The target is the bacterial adenylyltransferase SoFic-like C-terminal domain-containing protein.

Target sequence: MLTAIETTAILASMEKAKSIIQEKAPKIYSKDLLEVIFQNVYCKIGFLEQAGIAKRQTAASYLQVLEGLGLLEVIKIGKENYYMNKSLLKILKS

Starting antibody Fv, with its heavy chain (HC) and light chain (LC) each numbered sequentially: VH: QVQLQESGAELVRPGASVKLSCKASGYTDDDATENWVKQRPGQGLEWIGNIIPELEIANYNQKFKDKATLTVDKSSNTAYIQLSSPTSEDSAVYYCTRHEGAIEYWGQGTTLTVSA VL: DIQLTQSPALMSASPGEKVTMTCSASSSDLYIYWYQQKPRSSPKPWIYLTSNLASGVPARFSGSGSGTSYSLTISSMEAEDAATYYCQQTASTPRTFGGGTKLELK

Every structure and binding effect described here is a computed prediction, and none has been measured.

The first trial makes the mutation LC Y33V in CDR-L1, where the tyrosine only grazes target G68. Predicted affinity falls sharply, so the starting antibody remains the working design. The mutant cannot be placed reliably on the target, which leaves no contacts to explain the loss.

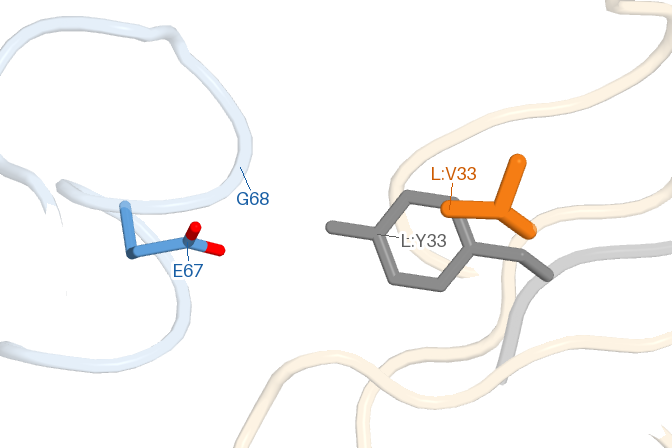
LC Y33V near target E67 and G68, with the old side chain in gray, the new one in orange and target residues in blue. In every panel, a dashed line is a polar contact in that particular model; the description keeps to bonds found in a majority of the models.

Trial 2 introduces HC G101Y in CDR-H3, at a glycine that lightly brushes target G68, L69 and G70. Predicted affinity rises, and the mutation joins the working design. The tyrosine lies against target K16, I20 and L71, while nearby HC H99 gains packing and a hydrogen bond with the backbone of target G68. The ring probably covers nonpolar surface that glycine, lacking a side chain, cannot reach.

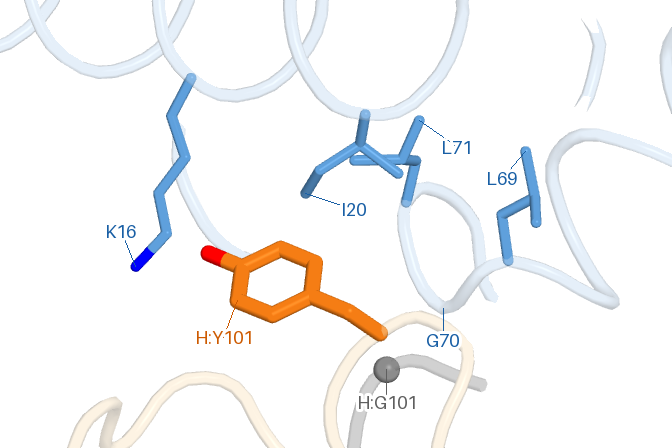
HC G101Y with target K16, I20, L69, G70 and L71.

Trial 3 pairs LC Y31H with LC L49W. The CDR-L1 tyrosine rests on target S61, Q64 and V65, with a hydrogen bond to S61 and another from its backbone to Q64. The CDR-L2 leucine contacts target V65 and L69. The pair ranks worse and is set aside. Histidine keeps both hydrogen bonds but loses target V65, while tryptophan adds target A25 and G68. Elsewhere some contacts form, but HC Y101 leaves target L71. The interface may shift to fit the new shapes, though neither mutation can be blamed alone.

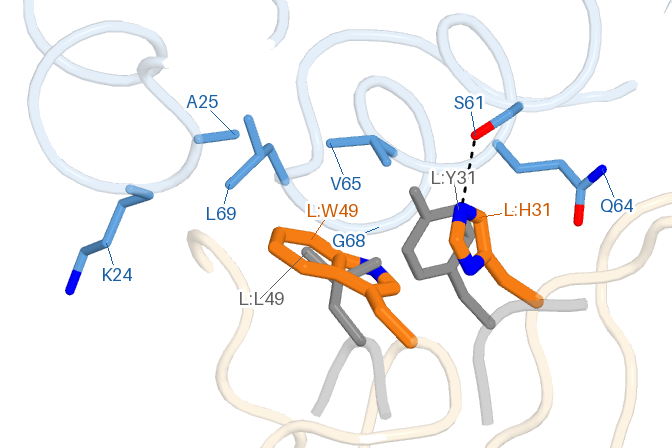
LC Y31H and LC L49W with target K24, A25, S61, Q64, V65, G68 and L69.

In trial 4, HC A102G removes the methyl group from a CDR-H3 alanine that shares a backbone hydrogen bond with target L69. The mutation is expected to reduce affinity, and alanine stays. The hydrogen bond survives, but HC H99 shifts its packing from target G68 to G70, and HC Y101 loses target L71. The added flexibility of glycine may unsettle the loop.

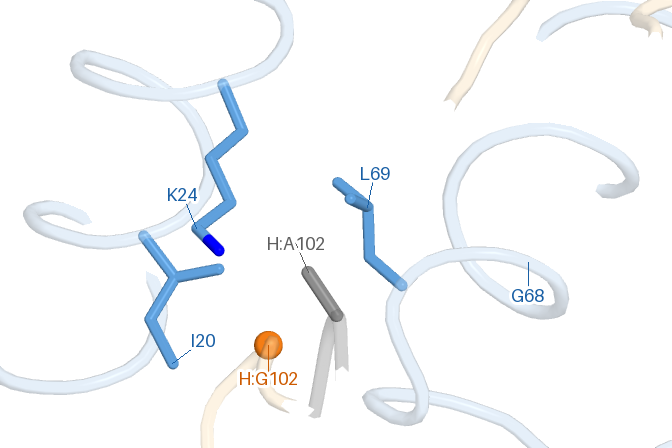
HC A102G with target I20, K24, G68 and L69.

Trial 5 applies LC Y33V to the current working design, where the tyrosine skims target Q64, E67 and G68. The variant ranks far worse and is discarded. Valine makes no lasting target contact, and LC Y31 loses its backbone hydrogen bond to target Q64. The tyrosine may therefore act mainly by supporting its neighbors.

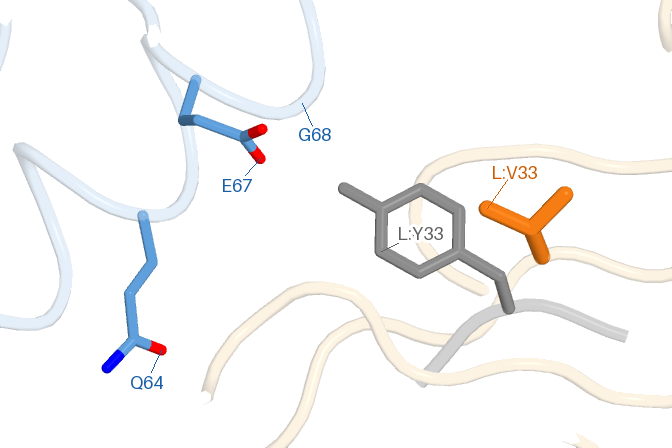
LC Y33V with target Q64, E67 and G68.

Trial 6 replaces the same lightly engaged tyrosine through LC Y33L. Predicted affinity is much lower, and tyrosine is retained. Leucine also lacks a stable target contact, and no other contacts change to explain the drop. Taken with the valine result, this suggests that a smaller aliphatic side chain cannot fill the ring's structural role.

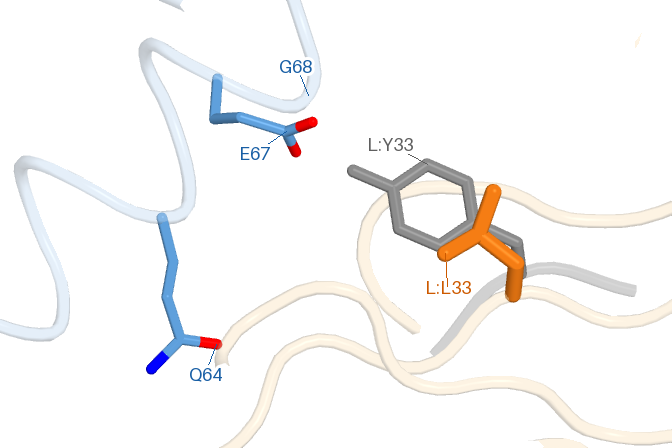
LC Y33L with target Q64, E67 and G68.

Trial 7 tests LC D29L in CDR-L1. The aspartate forms a hydrogen bond with target Q57 and, through its backbone, another with target Q64. Predicted affinity falls steeply, so the working design is unchanged. No dependable bound structure emerges. Leucine's inability to form side-chain hydrogen bonds is a possible cause, but there are no contacts to confirm it.

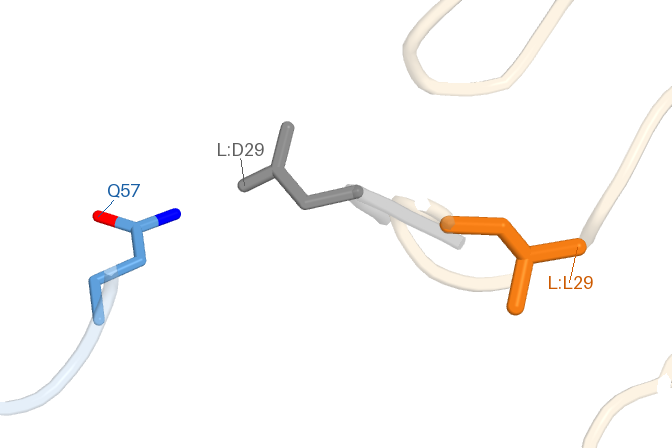
LC D29L with target Q57.

Trial 8 makes LC L30M at the adjacent leucine, which only brushes target Q64. Predicted affinity is essentially unchanged, and the mutation is not adopted. Methionine touches that glutamine just as lightly, so this exchange of nonpolar side chains probably matters little to the interface.

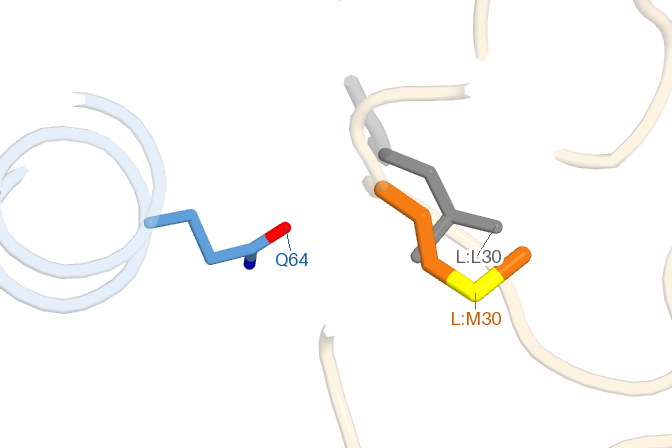
LC L30M with target Q64.

In trial 9, LC Y31Q replaces the tyrosine that lies across target S61, Q64 and V65. The variant ranks about the same, and the working design keeps tyrosine. Glutamine gives up target S61 but preserves the contacts with Q64 and V65, suggesting that the ring and its bond to S61 are dispensable. Histidine loses target V65 in trial 3, but its partner mutation prevents a clean comparison.

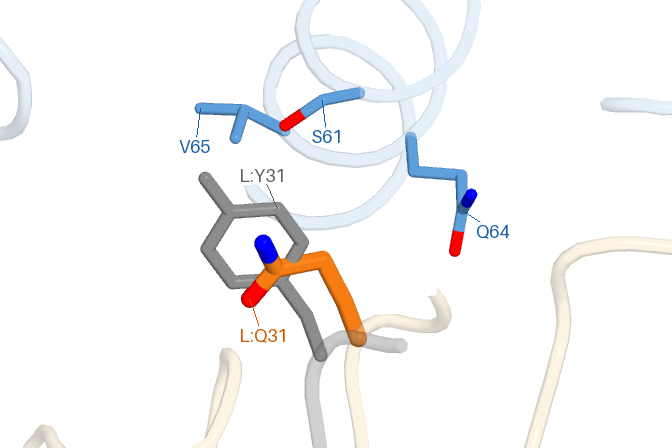
LC Y31Q with target S61, Q64 and V65.

Trial 10 introduces HC H99R in CDR-H3, where histidine sits against target G68 and hydrogen-bonds to its backbone. The mutation is expected to enhance affinity and is carried forward. Arginine still touches target G68, and adds a salt bridge to target E67 and a hydrogen bond from its own backbone to target K86. HC Y101 gains a backbone hydrogen bond with target L69, while HC T33 loses its hydrogen bond to target K86. A long, positive side chain reaching the glutamate probably accounts for much of the gain.

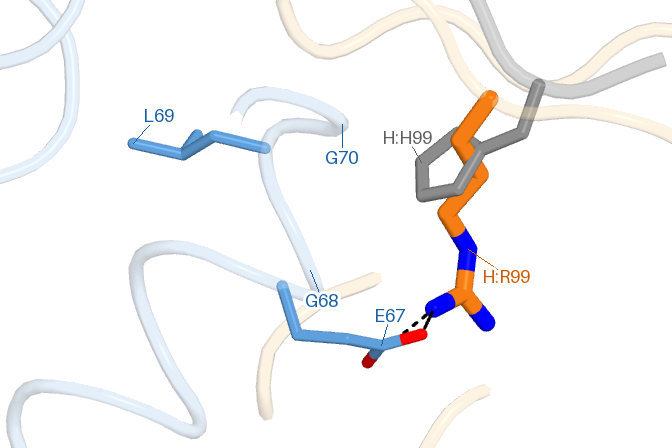
HC H99R with target E67, G68, L69 and G70.

Trial 11 combines HC T33P in CDR-H1 with LC S92G in CDR-L3. The threonine rests against target E73 and K86, while the serine has no persistent target contact. Predicted affinity is higher, and both mutations enter the working design. Neither new residue holds a target contact, although HC R99 now reaches target G70. Proline restricts a backbone and glycine frees it, so altered loop shape is a plausible cause, but their contributions cannot be separated.

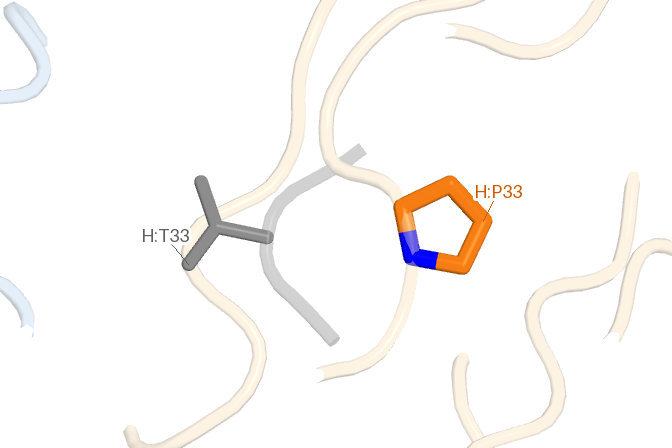
HC T33P, with the old binder overlaid on the new pose and no target residue close enough to draw.

Trial 12 tests HC R99K. The arginine forms a salt bridge with target E67, lies along target G68, L69 and G70, and bonds through its backbone to target K86. The variant ranks far worse, so arginine stays. Lysine keeps the salt bridge and hydrogen-bonds to the target backbone at E67 and G68, but loses the packing and the bond to K86. CDR-H2 also loses contacts with target V74, K76 and M84. Charge alone appears insufficient, and arginine's flat guanidinium group may fit this glycine-rich surface better.

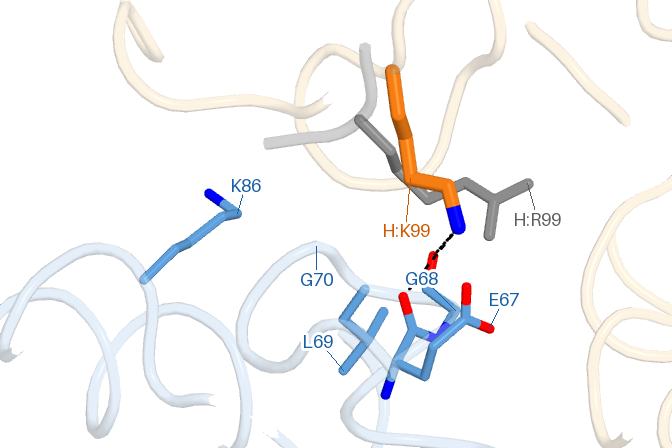
HC R99K with target E67, G68, L69, G70 and K86.

Trial 13 joins HC A102P with LC R95K. The alanine now touches target K24 as well as bonding to the backbone of target L69, and the CDR-L3 arginine forms salt bridges with target E67 and E73. Predicted affinity falls greatly, and neither mutation is kept. Lysine preserves both salt bridges, but proline loses the alanine's contacts, and HC Y101 shifts away from target K16 and L71. Proline's lack of an amide hydrogen may disrupt the backbone pairing, though the lysine could also contribute.

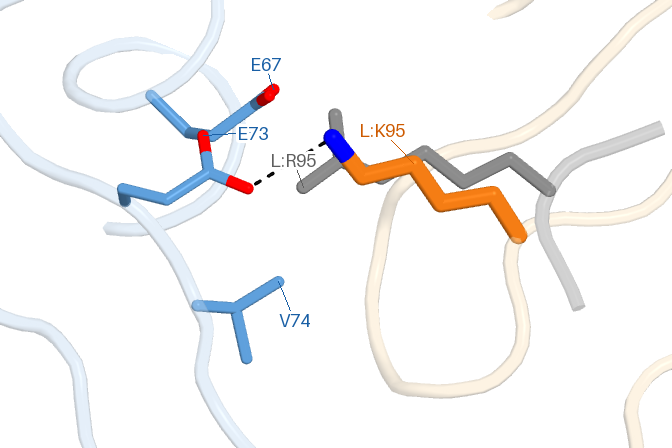
LC R95K with target E67, E73 and V74.

Trial 14 makes HC D31Y and HC N50H. The CDR-H1 aspartate forms a salt bridge with target K90, and the CDR-H2 asparagine hydrogen-bonds to target E73 and the backbone of V74. The pair is expected to reduce affinity severely and is dropped. Tyrosine lies against target K86, L89 and K90, whereas histidine only grazes target V74 and I75. The new packing, even with salt bridges gained elsewhere, apparently cannot replace the original polar contacts. Each mutation's share is unknown.

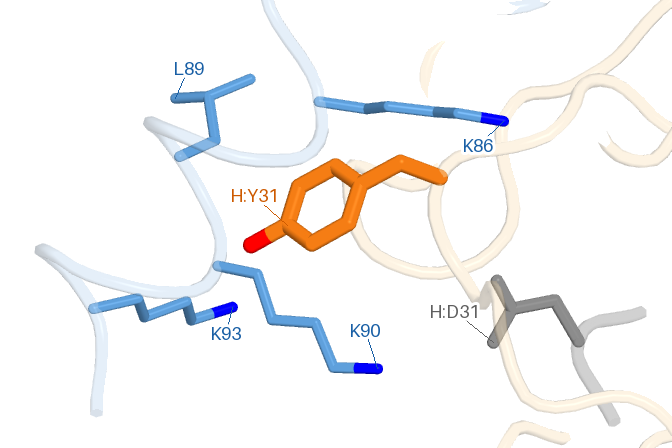
HC D31Y with target K86, L89, K90 and K93, with the old binder overlaid on the new pose.

Trial 15 couples HC A58I in CDR-H2 with LC Y48W in the framework. The alanine brushes target I75, and the tyrosine skims target K24 and L69. Predicted affinity is far lower, and the working design stands. Isoleucine holds no target contact, while tryptophan settles on target L69 and LC L49 loses that contact. Crowding by the larger side chains is possible, but the contacts do not explain so large a loss.

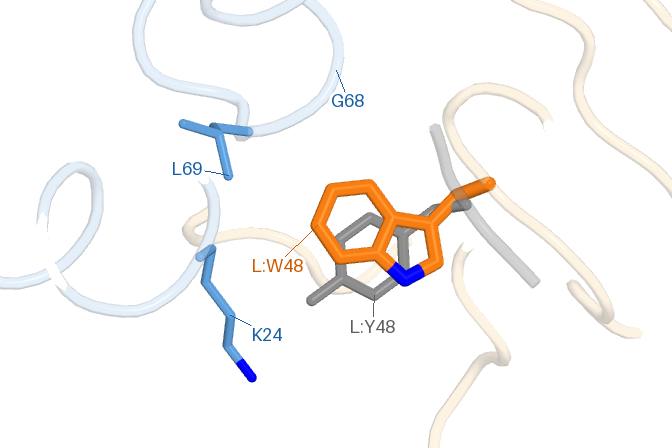
LC Y48W with target K24, G68 and L69.

Trial 16 combines HC L55D, at a CDR-H2 leucine touching target L89, with LC Y33Q, at the tyrosine now resting on target G68. The variant ranks far worse and is not retained. Aspartate merely grazes target K86, glutamine has no stable target contact, and LC Y31 and LC L49 lose target S61 and G68, respectively. A charge probably suits target L89 poorly, but the earlier LC Y33 trials suggest that losing the ring could be enough by itself.

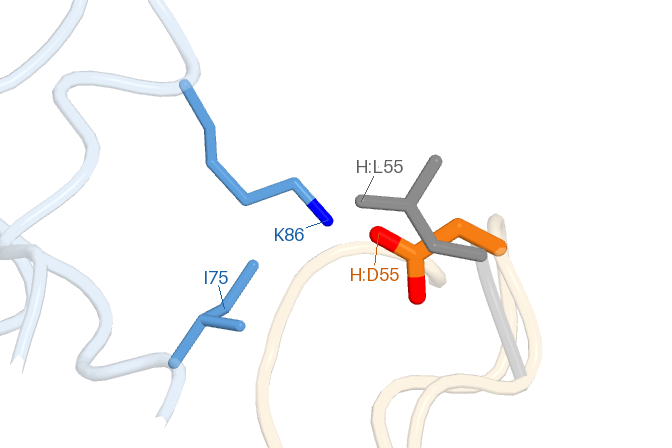
HC L55D with target I75 and K86, with the old binder overlaid on the new pose.

The best design overall is the working design from trial 11, carrying HC T33P, HC H99R, HC G101Y and LC S92G. Its predicted affinity is far higher than that of the starting antibody, and its interface is modelled with confidence.

Final sequences: VH: QVQLQESGAELVRPGASVKLSCKASGYTDDDAPENWVKQRPGQGLEWIGNIIPELEIANYNQKFKDKATLTVDKSSNTAYIQLSSPTSEDSAVYYCTRREYAIEYWGQGTTLTVSA VL: DIQLTQSPALMSASPGEKVTMTCSASSSDLYIYWYQQKPRSSPKPWIYLTSNLASGVPARFSGSGSGTSYSLTISSMEAEDAATYYCQQTAGTPRTFGGGTKLELK

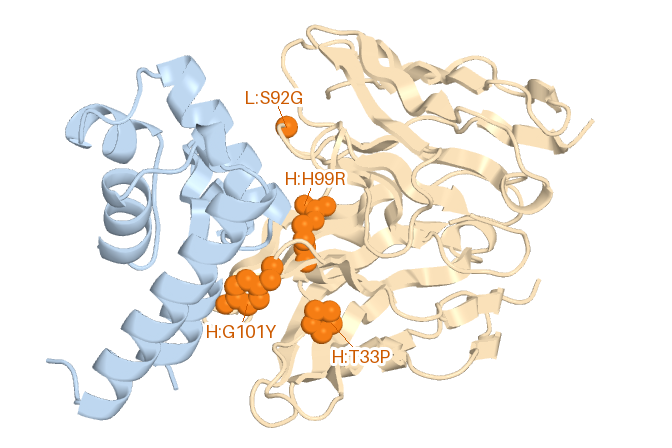
The final complex, with the target in pale blue, the binder in pale orange and side chains that differ from the start as orange spheres.

The predictions favor a binder centered on the target stretch from E67 to E73. In CDR-H3, they favor arginine at HC 99 for charge and packing, tyrosine at HC 101 to cover target K16, I20 and L71, and alanine over glycine at HC 102. They also favor keeping tyrosine at LC 33 and aspartate at LC 29, while HC P33 and LC G92 are supported only as a pair.

Around this center, the modelled interface places LC R95 against target E67 and E73, HC N50 against target E73 and V74, and HC D31 against target K90. Nonpolar HC I52, HC L55 and HC I57 cover target I75, M84 and L89, and LC L49 covers target V65 and L69. None of these positions is tested alone, so their requirements are less certain.

LC 30 tolerates methionine and LC 31 tolerates glutamine, without predicted gain. The predictions argue against lysine at HC 99, leucine at LC 29 and smaller aliphatic residues at LC 33, and suggest caution with proline at HC 102, a negative charge at HC 55, or tryptophan at LC 48 or LC 49.